Nanobody variants against an FMN reductase-like protein

How does a binder grip a surface that water already suits so well? This site, on an NADPH-dependent FMN reductase-like domain-containing protein from Pseudomonadota, mixes charged and polar groups with a few nonpolar side chains. Any polar group that a binder covers gives up water and needs something in return.

The target sequence: MSSFKIAVIVGSTRRESINRKFAEALAKLGGDKMTFTFPRIDDLPLYNQDDEGNLAPSVVRFKSEIAAADGLLFVTPEHSRSIPAALKNAIDWGARPWGKNSWTGKIAAVTGTSGGVISTALAQQHLRQILGAQGVTLTGGEAYILFKPDLIDAQGNFTSDDTKKFLKGFLDQLAGLVGKHKN

The starting nanobody: DVQLVESGGGLVQPGGSLRLSCAASGFTFSDYEMGWFRQAPGKEREFIGAISLSRSRTWYAYSEKGRFTISRDNSKNTLYLQMNSLRPEDTAVYYCAAERGPGGTTGSEAYWGQGTLVTVSS

Predicted structure:
Amino acid sequence: MSSFKIAVIVGSTRRESINRKFAEALAKLGGDKMTFTFPRIDDLPLYNQDDEGNLAPSVVRFKSEIAAADGLLFVTPEHSRSIPAALKNAIDWGARPWGKNSWTGKIAAVTGTSGGVISTALAQQHLRQILGAQGVTLTGGEAYILFKPDLIDAQGNFTSDDTKKFLKGFLDQLAGLVGKHKN
Amino acid sequence: DVQLVESGGGLVQPGGSLRLSCAASGFTFSDYEMGWFRQAPGKEREFIGAISLSRSRTWYAYSEKGRFTISRDNSKNTLYLQMNSLRPEDTAVYYCAAERGPGGTTGSEAYWGQGTLVTVSS
């Protein structure tokens, strides 16, 4: 059985971000059906329409990594009640130049974590609207995860059976939708 | 006066190996992240791999896993791509590229080479 290639877009650029840790734990949990890559976004220049005629190598790299993926997994913190600037910048570059939108037709899932009870829900709603405009098909359902200190152990695994079951279901939805679209 | 000049391309049989070089001038080489890209006829330019300023980190496109190795020699201002187990689908023009690191946060300068043709054919 084939393994689907999933590009994981982590909205935080910090090396030690909780969303990076969360994304890595998700990749372990979904590894039976999906192989995950983590395209960096911290090297992308600030989007400027004047630069579309001569794309920076980082932009060409990012778009190439998205094009090669069977599906996408967005894992976003919440900054100012929305997605981080770096993530919006990556989406803008992926969408340009006109006629070369890398997002259109992709299947994606959206999640994120924070230490507060909102658990990035506002950022995720903004992101769903943004990705919808880019022609992305999103998995149904929602995954708002509170990042408690014991959510993920020292080995990078989720510690709760209930959490694992919920998130495995979330990942299985992504793999299922990617599989139907690809075939 | 910035130049990136690729060399080492040519005709090679399937299963063979080839080493590409990219000579850089006109900028401080050690301040730049370097990468290899390729473009087959009728296809979009695609990412092969990249290497950090200090050579401490490399990353590769998934499709090249295990076959290609990127290295750089900052004392010679040269980037290398070692390609093994070549296949006909590796036929393309290969480009080196430079982008000011880290992060390219503002005013980032980026440069592309002219390309070198690699043909993998019996």

All structures and effects on binding here are computed predictions, not measurements. Residues are numbered sequentially along each chain, not by an antibody scheme. Each design is made from the best one so far, called the baseline, and compared with it.

Q: The binder's Glu33, in CDR1, forms a salt bridge with target Arg40 and lies near the like-charged Asp43. In CDR3, Gly103 grazes that aspartate and Ala110 rests on target Ala56 and Pro57. What comes of combining Glu33→Ala, Gly103→Glu and Ala110→Ser?

A: The design ranks lower, and the start remains the baseline. No reliable pose emerges. Losing the salt bridge may matter, but the three mutations cannot be judged separately.

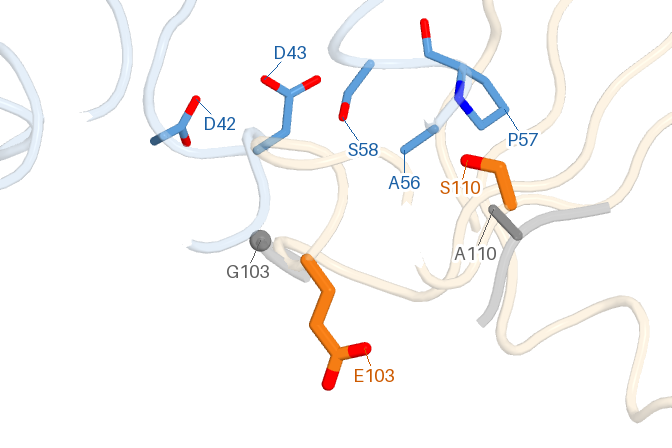
Ala110→Ser and Gly103→Glu are laid onto the earlier pose near target Asp43, Ala56 and Pro57, with old side chains gray, new ones orange and target residues blue. Only one of the repeated predictions is pictured each time, with dashes for its possible hydrogen bonds; the text follows the consensus of the predictions, so the two can differ.

Q: Gly107, in CDR3, has no consistent contact with the target. What does Gly107→Arg do?

A: It is predicted to bind far better and becomes the baseline. Arg107 forms a salt bridge with target Asp51, while binder Thr106 now lies against target Leu46, their backbones hydrogen-bonded. The charge pair probably helps seat this stretch of the loop.

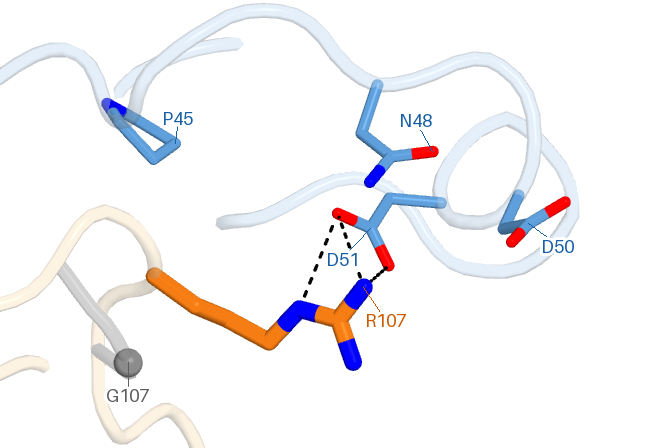
Gly107→Arg is shown with target Pro45, Asn48, Asp50 and Asp51.

Q: Glu99, in CDR3, sits against target Pro57 and Ser58, hydrogen-bonding to the serine's backbone and side chain. How does Glu99→Met fare?

A: It ranks far worse, and its placement is uncertain. Methionine has a similar reach, but presumably cannot replace the carboxylate's hydrogen bonds.

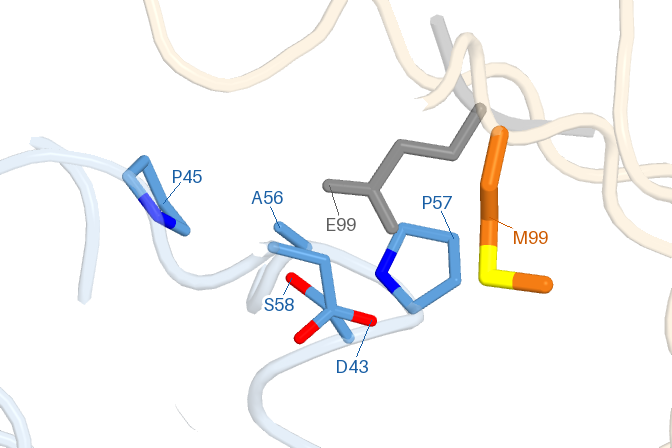
Glu99→Met is shown near target Pro57 and Ser58.

Q: Gly101, also in CDR3, lacks a steady partner on the target. What follows from Gly101→Lys?

A: This design ranks far higher, so Lys101 joins Arg107 in the baseline. The lysine hydrogen-bonds to the backbone of target Leu44. Its positive charge may also suit the target's nearby Asp42 and Asp43.

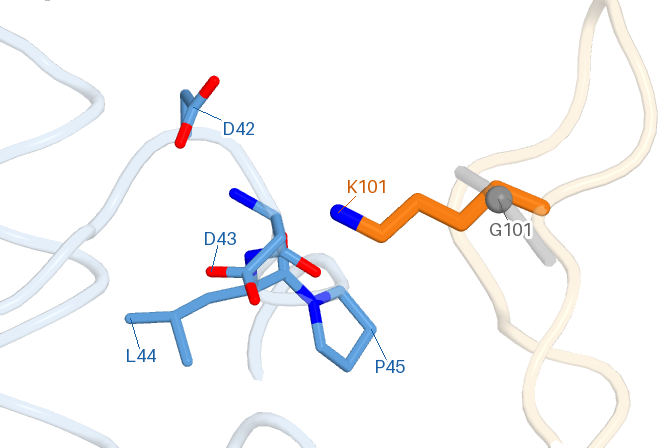
Gly101→Lys is shown with target Asp42, Asp43, Leu44 and Pro45.

Q: Glu99→Asp keeps the charge of the binder residue that bonds to target Ser58, on a side chain one carbon shorter. What is the effect?

A: The mutation is predicted to destabilize the complex greatly. Asp99 still touches target Pro57, but the hydrogen bonds to Ser58 are gone, which suggests that the carboxylate needs glutamate's reach.

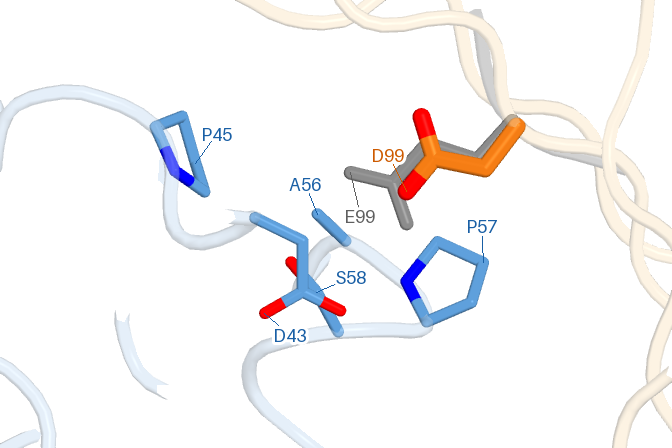
Glu99→Asp appears beside target Pro57 and Ser58.

Q: Binder Glu33 has both an opposite charge, target Arg40, and a like charge, target Asp43, for neighbours. What about the neutral aromatic of Glu33→Tyr?

A: It ranks far lower, with no dependable pose. The salt bridge is probably worth more than any relief from repulsion, although the ring's bulk could also be at fault.

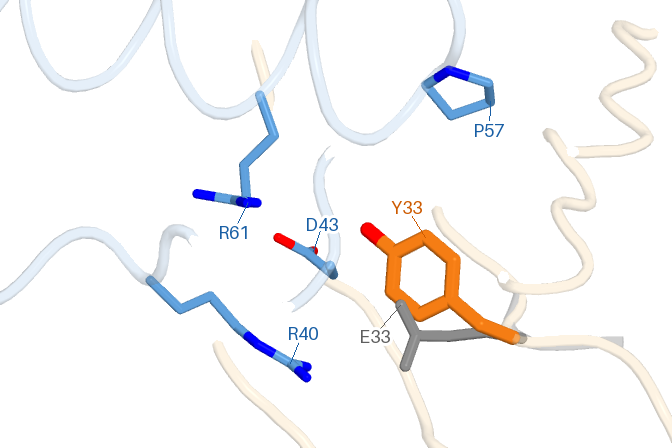
Glu33→Tyr is shown with target Arg40, Asp43, Pro57 and Arg61.

Q: Ala98, in CDR3, only brushes target Pro57. Where does Ala98→Met rank?

A: It ranks below the baseline. Met98 makes no more of Pro57 than alanine does. Elsewhere, binder Ser108 settles on target Pro45 and binder Glu33 is no longer close to target Asp43, but the binder's Trp59 and Tyr62 lose their respective contacts with target Arg40 and Thr37. The larger side chain seems to shift the fit indirectly.

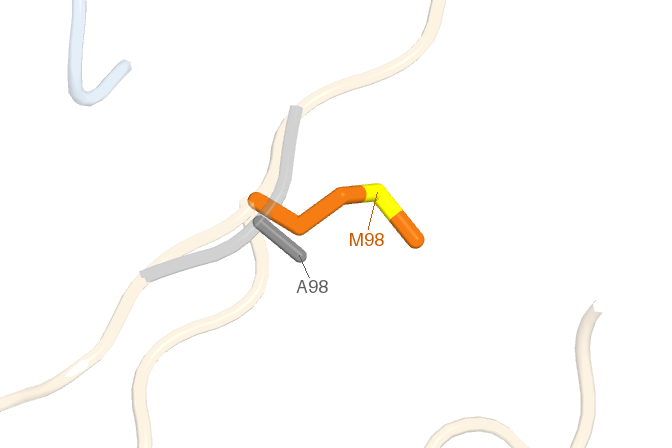
Ala98→Met is shown with no target residue close enough to draw.

Q: Glu99→Val puts a short, branched side chain where the binder meets target Pro57 and Ser58. How does it compare?

A: Predicted binding is much worse, and the complex cannot be modelled with confidence. Valine has no side-chain hydrogen-bond acceptor, so it likely leaves Ser58 without a partner.

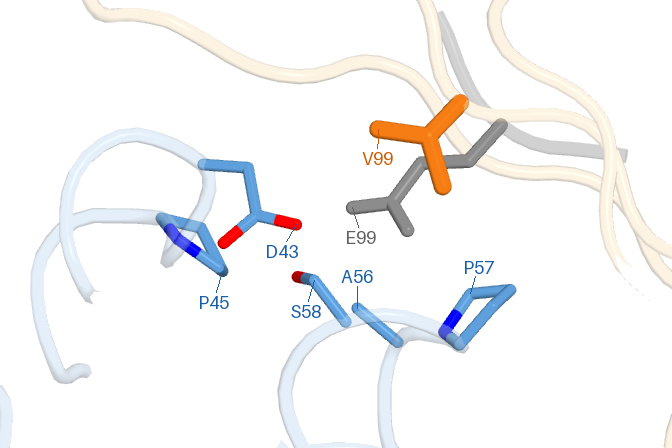
Glu99→Val is drawn near target Pro57 and Ser58.

Q: Binder Arg107 pairs with target Asp51. What happens with Arg107→Phe?

A: The swap is expected to hurt. The salt bridge disappears and the ring merely skims target Pro45. Binder Lys101 also loses its bond to target Leu44, and binder Thr106 its packing against target Leu46, suggesting that arginine supports the surrounding loop.

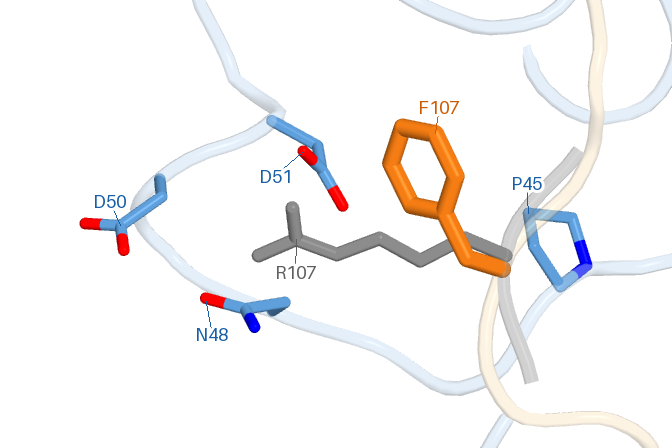
Arg107→Phe is shown with target Pro45 and Asp51.

Q: Glu99→Arg reverses the binder's charge beside target Pro57 and Ser58. What results?

A: The design ranks far worse and yields no trustworthy pose. Arginine's side chain is larger and donates hydrogen bonds, whereas the backbone NH of Ser58 presumably calls for an acceptor.

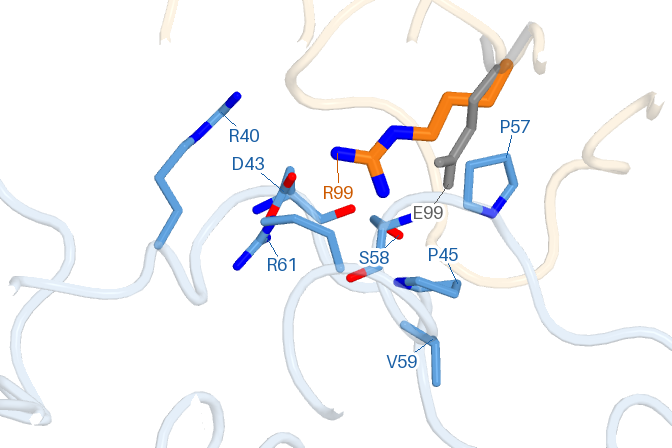
Glu99→Arg is laid onto the earlier pose near target Pro57, Ser58 and Arg61.

Q: In CDR3, Glu99 bonds to target Ser58, Thr106 holds target Leu46, and Ala110 touches target Pro57. What do Glu99→Met, Thr106→Ser and Ala110→Tyr do together?

A: They are expected to hurt a great deal. Met99 lies against target Pro57 and Arg61, and Tyr110 covers target Ala56 and Pro57 while bonding to the backbone of Asn54. Yet the Ser58 bonds vanish, Ser106 has no stable contact, and binder Trp59 and Lys101 let go of target Arg40 and Leu44. Glu99→Met ranks far worse alone in an earlier baseline and could explain this, so the other two mutations remain unjudged.

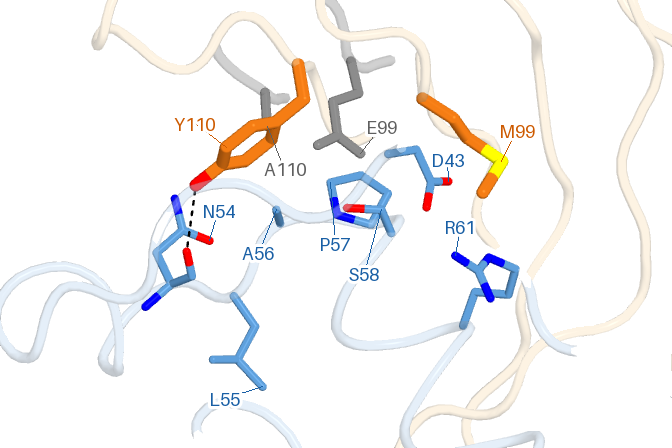
Glu99→Met and Ala110→Tyr are shown with target Asn54, Ala56, Pro57, Ser58 and Arg61.

Q: Arg107→Lys offers a different positive group for the binder's salt bridge with target Asp51. Does the ranking move?

A: The design ranks lower, although Lys107 keeps the bridge. The contacts do not explain the difference, but arginine's broad, flat guanidinium group may fit better.

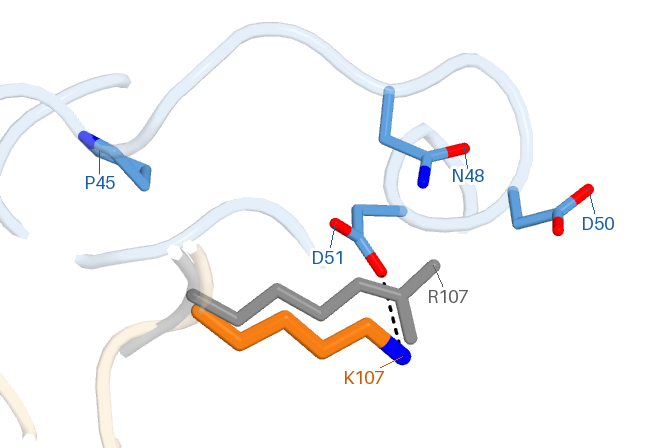
Arg107→Lys appears with target Asn48, Asp50 and Asp51.

Q: Ser108, in CDR3, lightly touches target Pro45 and Ala56. What does Ser108→Trp bring?

A: It is predicted to bind worse. Trp108 spreads over target Asp43, Leu44 and Pro45, but binder Lys101 switches from the backbone of target Leu44 to that of Asp42, and binder Thr106 loses its hold on target Leu46. The ring apparently gains its contacts by displacing the loop.

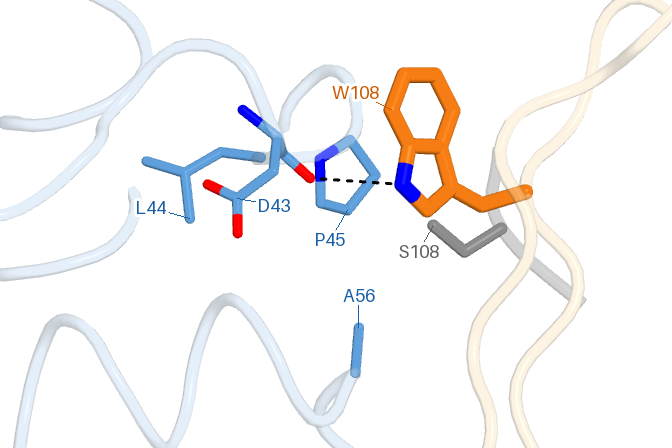
Ser108→Trp is shown with target Asp43, Leu44, Pro45 and Ala56.

Q: Binder Lys101 bonds to the backbone of target Leu44. How does Lys101→Tyr do?

A: It ranks worse. Tyr101 leans on target Pro45 without making that bond. The packing probably does not repay the lost hydrogen bond and positive charge.

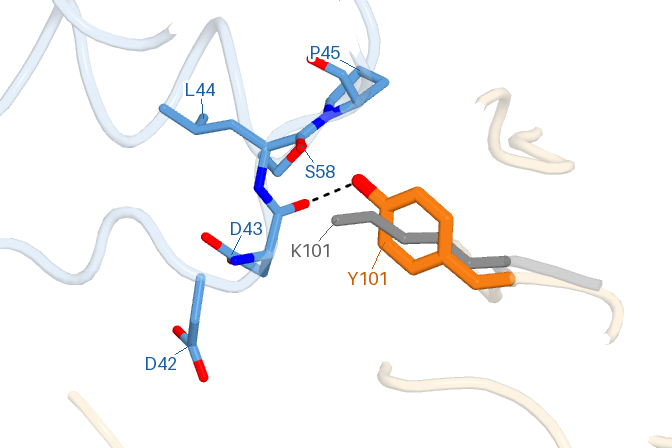
Lys101→Tyr is drawn with target Asp42, Asp43, Leu44 and Pro45.

Q: Trp59, in CDR2, rests against target Arg40, while Leu53 in CDR2 and Gly103 in CDR3 make no lasting target contact. What of Leu53→Ser, Trp59→Tyr and Gly103→Arg together?

A: The design ranks higher, and all three mutations enter the baseline. Tyr59 keeps the contact with Arg40, and neither Ser53 nor Arg103 finds a steady partner. Binder Arg57 comes near the like-charged Arg40, hardly an obvious benefit. These contacts leave the gain unexplained, and no single mutation can take the credit.

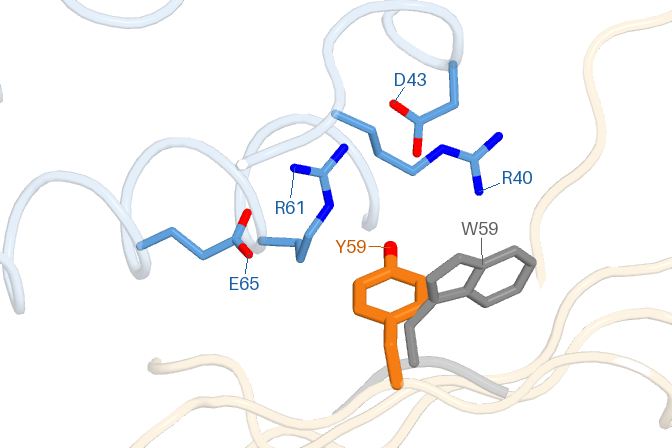
Trp59→Tyr is shown with target Arg40, Asp43, Arg61 and Glu65.

The best design overall carries Leu53→Ser, Trp59→Tyr, Gly101→Lys, Gly103→Arg and Gly107→Arg. It ranks far above the start, and its interface is predicted with confidence.

Its sequence: DVQLVESGGGLVQPGGSLRLSCAASGFTFSDYEMGWFRQAPGKEREFIGAISSSRSRTYYAYSEKGRFTISRDNSKNTLYLQMNSLRPEDTAVYYCAAERKPRGTTRSEAYWGQGTLVTVSS

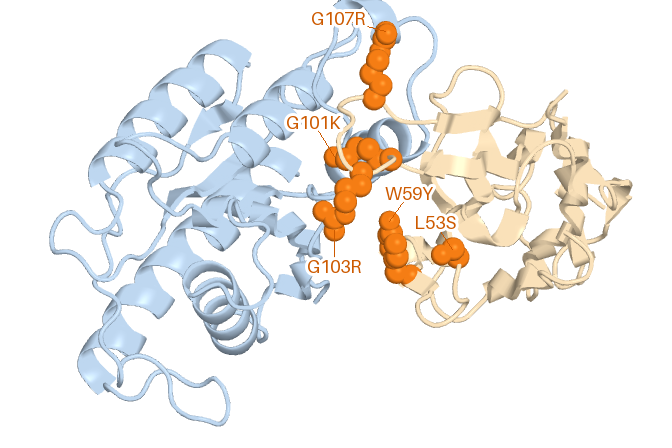
The whole final complex is shown with the target pale blue, the binder pale orange and the side chains that differ from the start as orange spheres.

What, then, does this target want? In the modelled complex, the target's patch of Pro57, Val60 and Arg61 is covered by the binder's framework residues Phe37, Arg45, Phe47 and Trp112, together with Ala97 and Ala110. Binder Glu44 pairs with target Lys100, and binder Tyr62 rests on the target's strands. None of these positions is varied alone, so their individual worth is unknown.

Around that patch, the predictions favor closely matched polar side chains on the binder: glutamate at 99 to reach target Ser58, glutamate at 33 for target Arg40, lysine at 101 for the backbone of target Leu44, and arginine at 107 for target Asp51, with Thr106 lying along target Leu46. They accept either tryptophan or tyrosine at 59. They disfavor shortening Glu99, making it nonpolar or reversing its charge, as well as trading the charged residues at 33, 101 and 107 for aromatic rings. Added bulk at 98 or 108 also ranks lower, even where it brings new contacts.